# Nanobody variants against a hemerythrin-like domain-containing protein

Target, a hemerythrin-like domain-containing protein from Alphaproteobacteria: MNAHAEILSSHEDKEDLYYAVHKGLRLANARMLIALGQLDPFNENALASTVRQLCDHIDMGMSHLTHENNEVHTVVDQRLPGAADHAGEDHDHHVEAFDELRLLASELVAAEHDRPLWLRRLYQRFALFVADDFQHMHEEETVIMPKIEACFSAAEITGIRERIVAGIAPEKMVLFSRAMLGAASRPERIDMVTGMKAGMPGDVFRGFMANVMGAPWSFGQWDELEAQLC

Starting nanobody, numbered sequentially rather than by an antibody scheme: EVQLVESGGGLVQPGRSLTLSCAASGFTVTINVMVWYRQAPGKQRELVAFILNGSITYADSVKGRFTISRDNAKNSIYLQMNSLRPEDTALYYCAAIRFGNRNGLFARTYWGQGTQVTVSS

Computed backbone of the complex, before any changes:
């Protein structure tokens, strides 16, 4: 076995399973909180759009916690019994929170009277979820991930990530990509988009980025990114 | 890993129809994007159609005549080609794109071998 290859593998190749996607989820939480706080409940188009955004947000959160339960917590628990218990309990609470948020959104849409009251209830419940979710993600990043790095090889960690991604539905991948690219620093965004561009045909890349950034490419926000990739 | 097998090609008369299929194996039903391309002799490969996030993209030359569909249960993508013309003669390729996130986003494209469609009197 090549000693140089072993050294490089052990020090440089372990992926962080949480950091990039959690930056995206934190941004998505913040954007959703702002959108709910700014919503004019008497503007029917804004109400419909914001509730749709909330439903997409909940779907993304459900997908994320489900894949962590199925692909991360299962293998972590086998090797480190109990290490994922608190995060698993948090996920149970998040499922309950998502059910409550869907109900509150439904009541807001159906309200003939008291839309401001239902919006306030929805906003406050969502704000509580965001606080809980930020704390939860911090635990995964600072307690669980170091344990994974200590006890799993780089290949095992990559295997976990690959299984997670294999389970993501195409429409949810657009949502995750939007969140991750939006939350990324400029160097990170350039790296991510360059990797996407290199890995797919140009026609598909343009279609994918139009879905992620809006068509034709979200102007003003990411114009520098496109220029850097040329 | 992912294997893509196209079928349904053949020799047909102008004005007739064909259905192409592409079956993906060695992977879950969650291949992120599936695409049809074609390449006529002496020409560059061109996009025919794909589905992404509920949106369908068709090349202008096939709009109204071709319909793309996907069957997740069979892990397959289809191309219904109606009102075929001699200029539709090409090798038709299926492609699958899988996304990943290794400290970021990346993609990998897998290609099928292609199935020949010949439209001739």

Nothing here was measured experimentally; all structures and binding effects are computational predictions.

## 1. T109V

Where does the T109V variant land relative to the running best, the starting design?

Prediction: Below it.

In the binder's CDR3, T109 hydrogen-bonds to the backbone of target G199 through both backbone and side chain, and rests against target P201. Valine is similar in shape but lacks the hydroxyl. This variant cannot be placed reliably on the target, so the cause is uncertain.

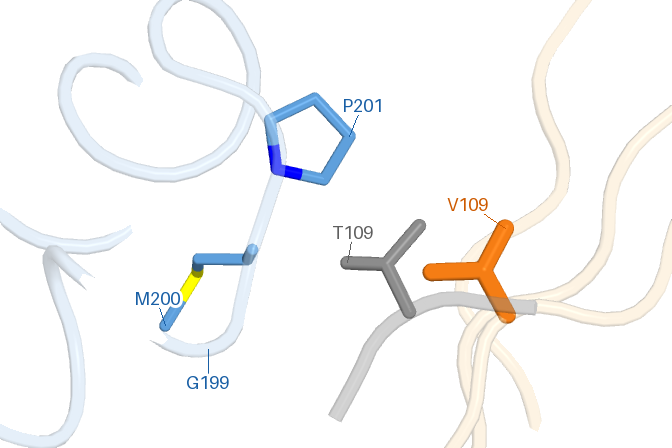
T109V beside target G199, M200 and P201, with the old side chain gray, the new one orange and target residues blue. In every panel, a dashed line is a polar contact in that particular model; some don't hold up in repeat predictions, and the text doesn't count them.

## 2. F106E/T109A

Is predicted binding stronger or weaker with F106E/T109A?

Prediction: Neither; about equal.

In CDR3, glutamate keeps F106's contact with target G195 but loses target R161. A109 retains only the backbone hydrogen bond to target G199, so the threonine hydroxyl appears dispensable in this combination. Gains elsewhere, such as binder V33 meeting target P170, may offset the losses. Neither substitution is carried forward.

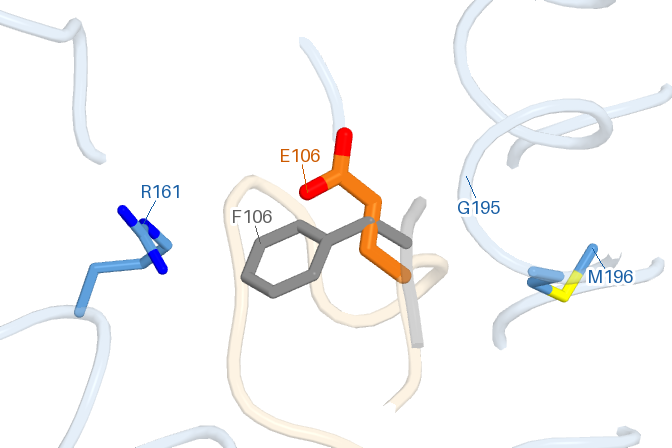
F106E with target R161, G195 and M196.

## 3. A107D

True or false: with A107D, the binder is expected to bind less well than the running best.

Prediction: True, it binds less well.

A107 in CDR3 nestles against target M196, G199 and M200. The variant has no dependable pose, but a larger, charged side chain plausibly fits poorly between nonpolar methionines. Alanine stays.

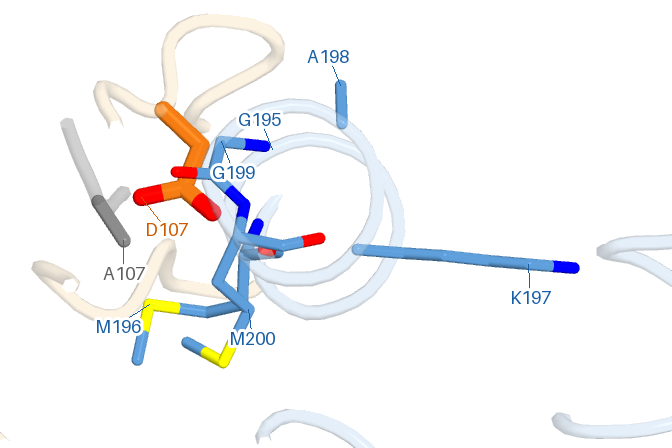
A107D laid onto the earlier design's pose, beside target G195 through M200.

## 4. T109G

Where does T109G land relative to the running best?

Prediction: Below it.

Glycine removes the side chain that meets target G199 and P201. It also makes the backbone more flexible than alanine does, which might unsettle the pairing with G199, though the modelled complex is too uncertain to tell. Threonine stays.

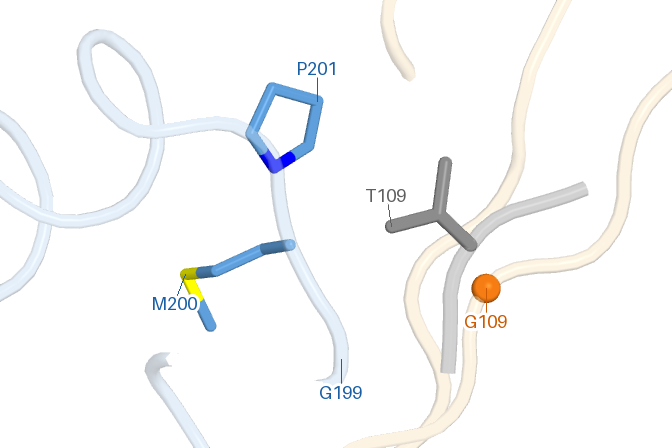
T109G with target G199, M200 and P201.

## 5. N53K

Which word fits the N53K variant's predicted binding: stronger or weaker?

Prediction: Weaker.

N53 in CDR2 lies against target E171 and V174. Lysine could in principle pair with the glutamate, but no reliable binding arrangement emerges. Its length or charge may be awkward here, and asparagine is kept.

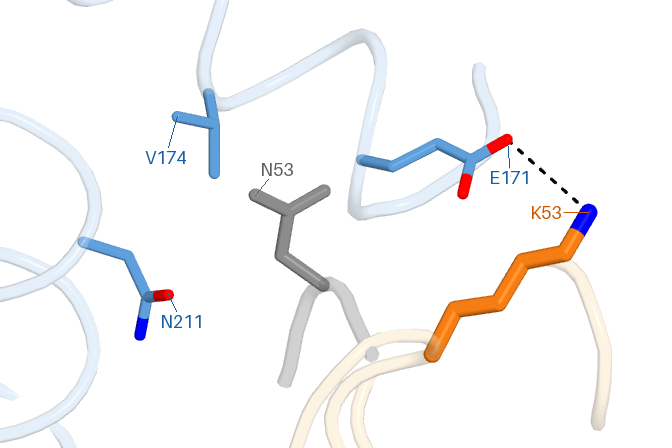
N53K with target E171, V174 and N211.

## 6. R102K/T109Q

True or false: R102K/T109Q lowers predicted binding relative to the running best.

Prediction: True, it binds less well.

In CDR3, R102 touches target E15, and lysine preserves its positive charge. Glutamine puts a longer polar group where binder T109 meets target G199 and P201. The new contacts are unresolved, and neither substitution can be blamed alone. Both are dropped.

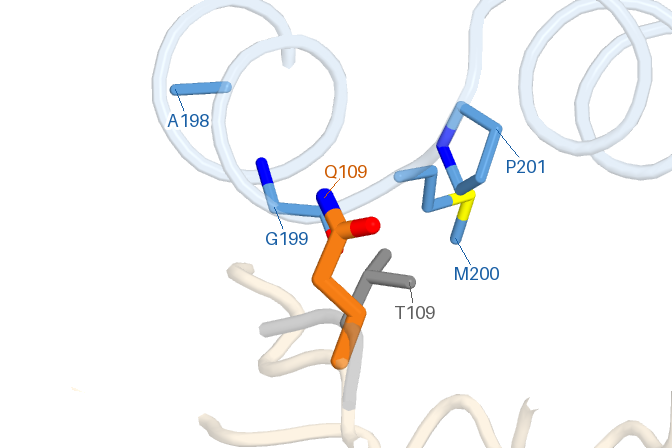
T109Q with target A198 through P201.

## 7. G104F/T109F

Where does G104F/T109F rank against the running best?

Prediction: Below it.

G104 in CDR3 only grazes target A20 and M192, while binder T109 bonds to target G199. Either new aromatic ring might crowd the interface, but without a trustworthy pose or separate variants the cause stays open. The pair is not kept.

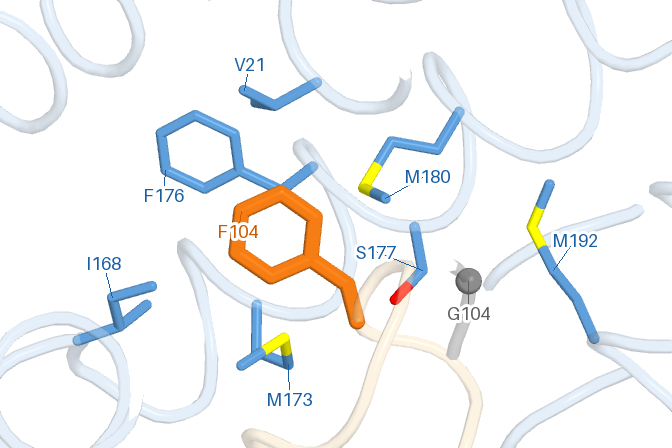
G104F laid onto the earlier design's pose, with target residues including M173, F176, M180 and M192.

## 8. N53R

Is predicted binding stronger or weaker with N53R?

Prediction: Weaker.

Like lysine, arginine leaves the binder's placement uncertain. Together, the two results suggest that a long, positive side chain does not suit the spot beside target E171 and V174, despite the nearby negative charge. The starting design remains the running best.

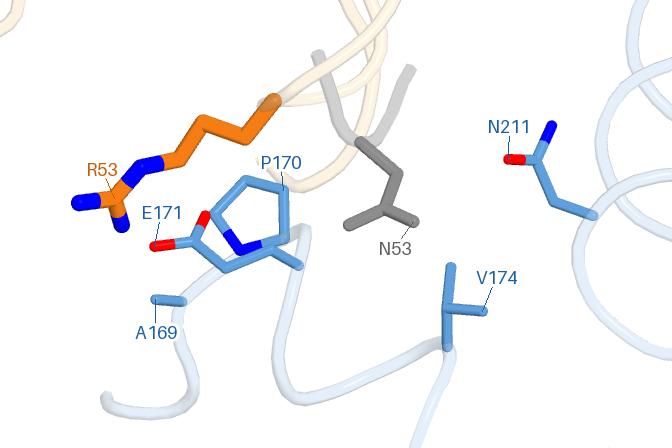
N53R laid onto the earlier design's pose, near target E171, V174 and N211.

## 9. I31N

True or false: with I31N, the binder is expected to bind less well than the running best.

Prediction: False; it binds better.

I31 in CDR1 only brushes target P170. Asparagine's polar amide hydrogen-bonds to the backbone of target A166, and the residue lies against target G167, probably making better use of this position. Binder V33 also meets target P170, and binder N53 trades contact with target V174 for a hydrogen bond to target N211. Binder F106 leaves target R161. I31N is carried forward.

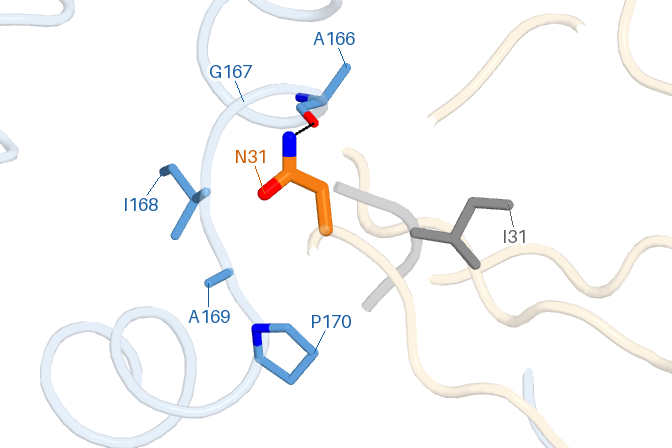
I31N with target A166 through P170.

## 10. F50V

Where does F50V land relative to the running best?

Prediction: Below it.

The ring of F50 in CDR2 leans on target V204, whereas valine makes no consistent target contact. Although also hydrophobic, it seems too short to bridge the gap. Phenylalanine stays.

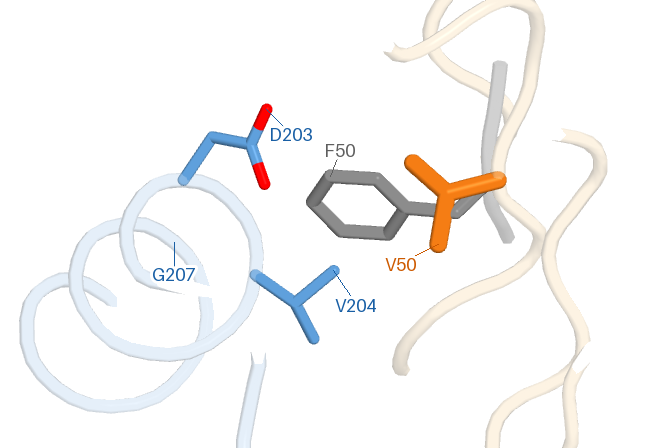
F50V with target D203, V204 and G207.

## 11. L52Q

Which word fits the L52Q variant's predicted binding: stronger or weaker?

Prediction: Much weaker.

L52 in CDR2 makes a hydrophobic contact with target F208. The variant cannot be positioned with confidence, but a polar amide is likely a poor replacement for leucine against that ring. Leucine stays.

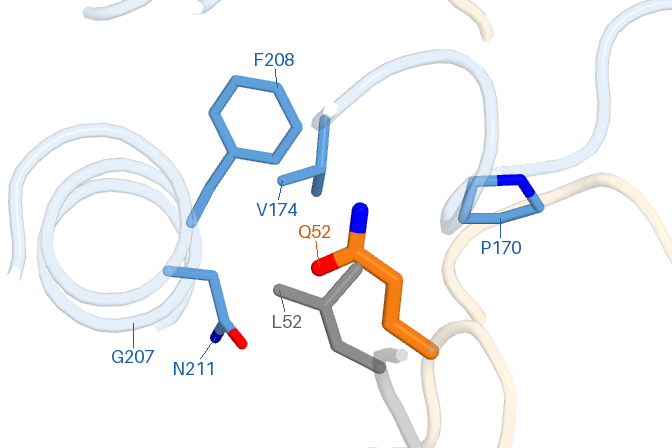
L52Q laid onto the earlier design's pose, near target P170, F208 and N211.

## 12. V33F

True or false: V33F lowers predicted binding relative to the running best.

Prediction: True, it binds less well.

In CDR1, phenylalanine keeps V33's contact with target P170 and also reaches target F208. However, binder N53 loses its hydrogen bond to target N211. The added bulk may cost its neighbors more than the new contact repays. Valine is kept.

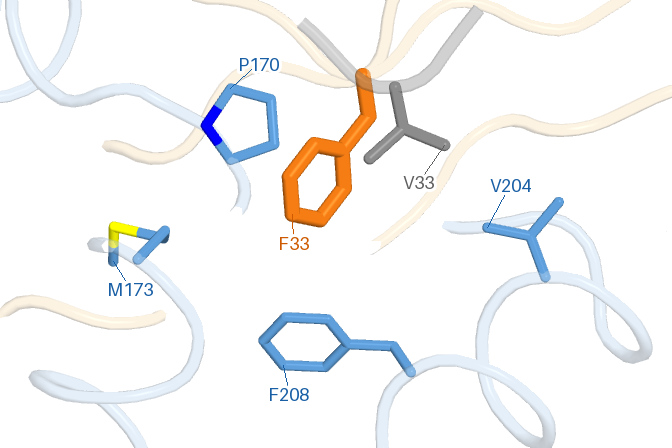
V33F with target P170, M173, V204 and F208.

## 13. N31F

Where does N31F rank against the running best?

Prediction: On par.

Phenylalanine gives up the hydrogen bond to target A166 and instead lies along target A166 through A169. Broader packing seems to compensate, suggesting that either chemistry can engage this stretch, which isoleucine did not. Asparagine remains in the running best.

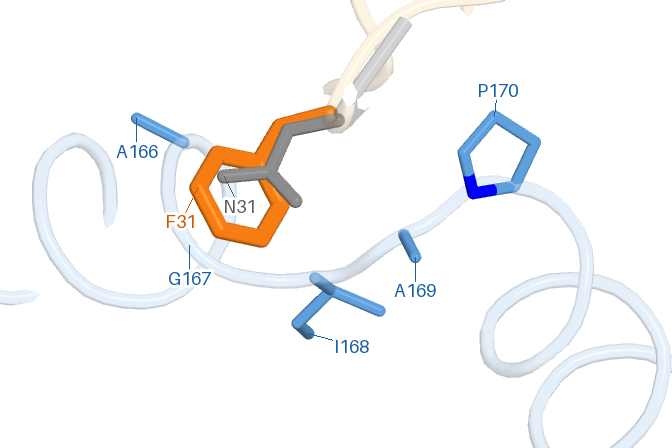
N31F with target A166 through P170.

## 14. N101G

Is predicted binding stronger or weaker with N101G?

Prediction: Much stronger.

N101 in CDR3 rests against target R161 and hydrogen-bonds to it through the binder backbone. Glycine loses the packing, keeps that bond and adds a backbone hydrogen bond to target E162.

Elsewhere, binder R102 forms a salt bridge with target D191, binder N103 meets target M192 and binder L52 reaches target P170, while binder F99 loses target M196. Glycine's backbone freedom may let the loop settle into a better shape. N101G is carried forward.

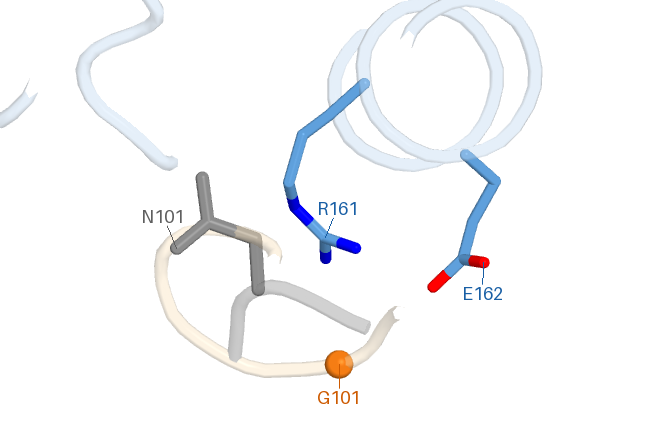
N101G with the old binder laid onto the new pose, beside target R161 and E162.

## 15. G104D/F106E

True or false: with G104D/F106E, the binder is expected to bind less well than the running best.

Prediction: False; it binds better.

Binder G104 only skims target R161, V165 and M173. Aspartate sits against target R161, V165 and M180, forming a salt bridge with the arginine. Binder E106 keeps contact with target G195 but gives up the ring's contact with target D191, and binder N103 leaves target M192.

The new charge pairing is a plausible contributor, though neither substitution is tested alone. Both are carried forward.

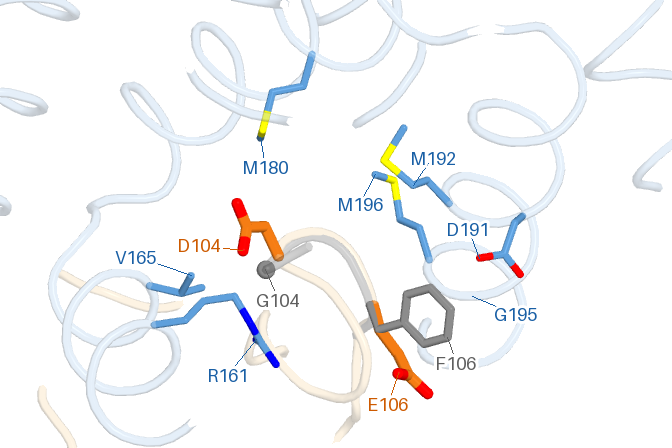
G104D/F106E with target residues including R161, V165, M180, D191 and G195.

## 16. E106P

Where does E106P land relative to the running best?

Prediction: Far below it.

Proline still touches target G195 and adds target M196, while binder Y37 gains a hydrogen bond to target D203. But the salt bridges from binder R102 to target D191 and from binder D104 to target R161 disappear. Proline's constrained backbone may pull CDR3 out of the shape those pairings need. Glutamate stays.

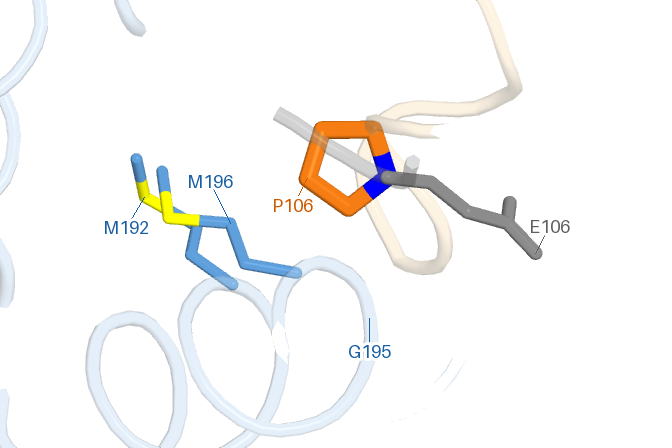
E106P with target M192, G195 and M196.

## What this target wants from a binder

The overall best design carries I31N/N101G/G104D/F106E and is predicted to bind far better than the start.

Its sequence: EVQLVESGGGLVQPGRSLTLSCAASGFTVTNNVMVWYRQAPGKQRELVAFILNGSITYADSVKGRFTISRDNAKNSIYLQMNSLRPEDTALYYCAAIRFGGRNDLEARTYWGQGTQVTVSS

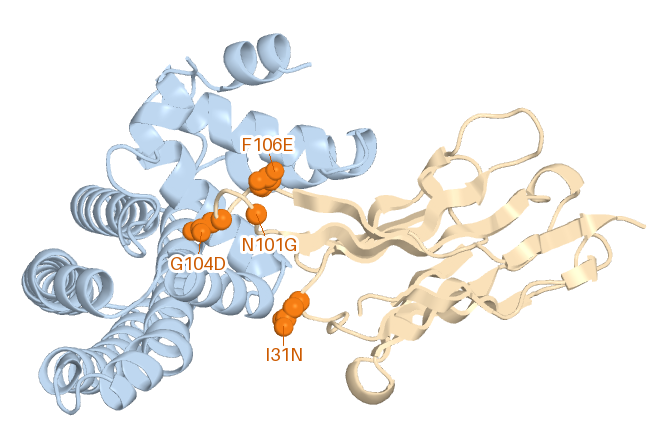
The whole final complex, with the target pale blue, the binder pale orange and side chains that differ from the start as orange spheres.

The predictions favor a hydrophobic center. Binder I97, F99 and L105 cover the target's methionine-rich surface, although no variant tests them. Binder F50 appears to need its reach to target V204, and binder L52 its nonpolar character against target F208. Compact residues are preferred at binder 33 and 107. Threonine is the best-supported choice at binder 109, pairing with target G199.

Around that center, the predictions favor asparagine or phenylalanine at binder 31 and asparagine at binder 53. In CDR3 they favor glycine at 101, arginine at 102 facing target D191, and aspartate at 104 facing target R161, accompanied by glutamate at binder 106.

On the binder, they disfavor long positive side chains at 53, a polar replacement at 52, a shorter residue at 50, aromatic bulk at 33, aspartate at 107, valine or glycine at 109, and proline at 106.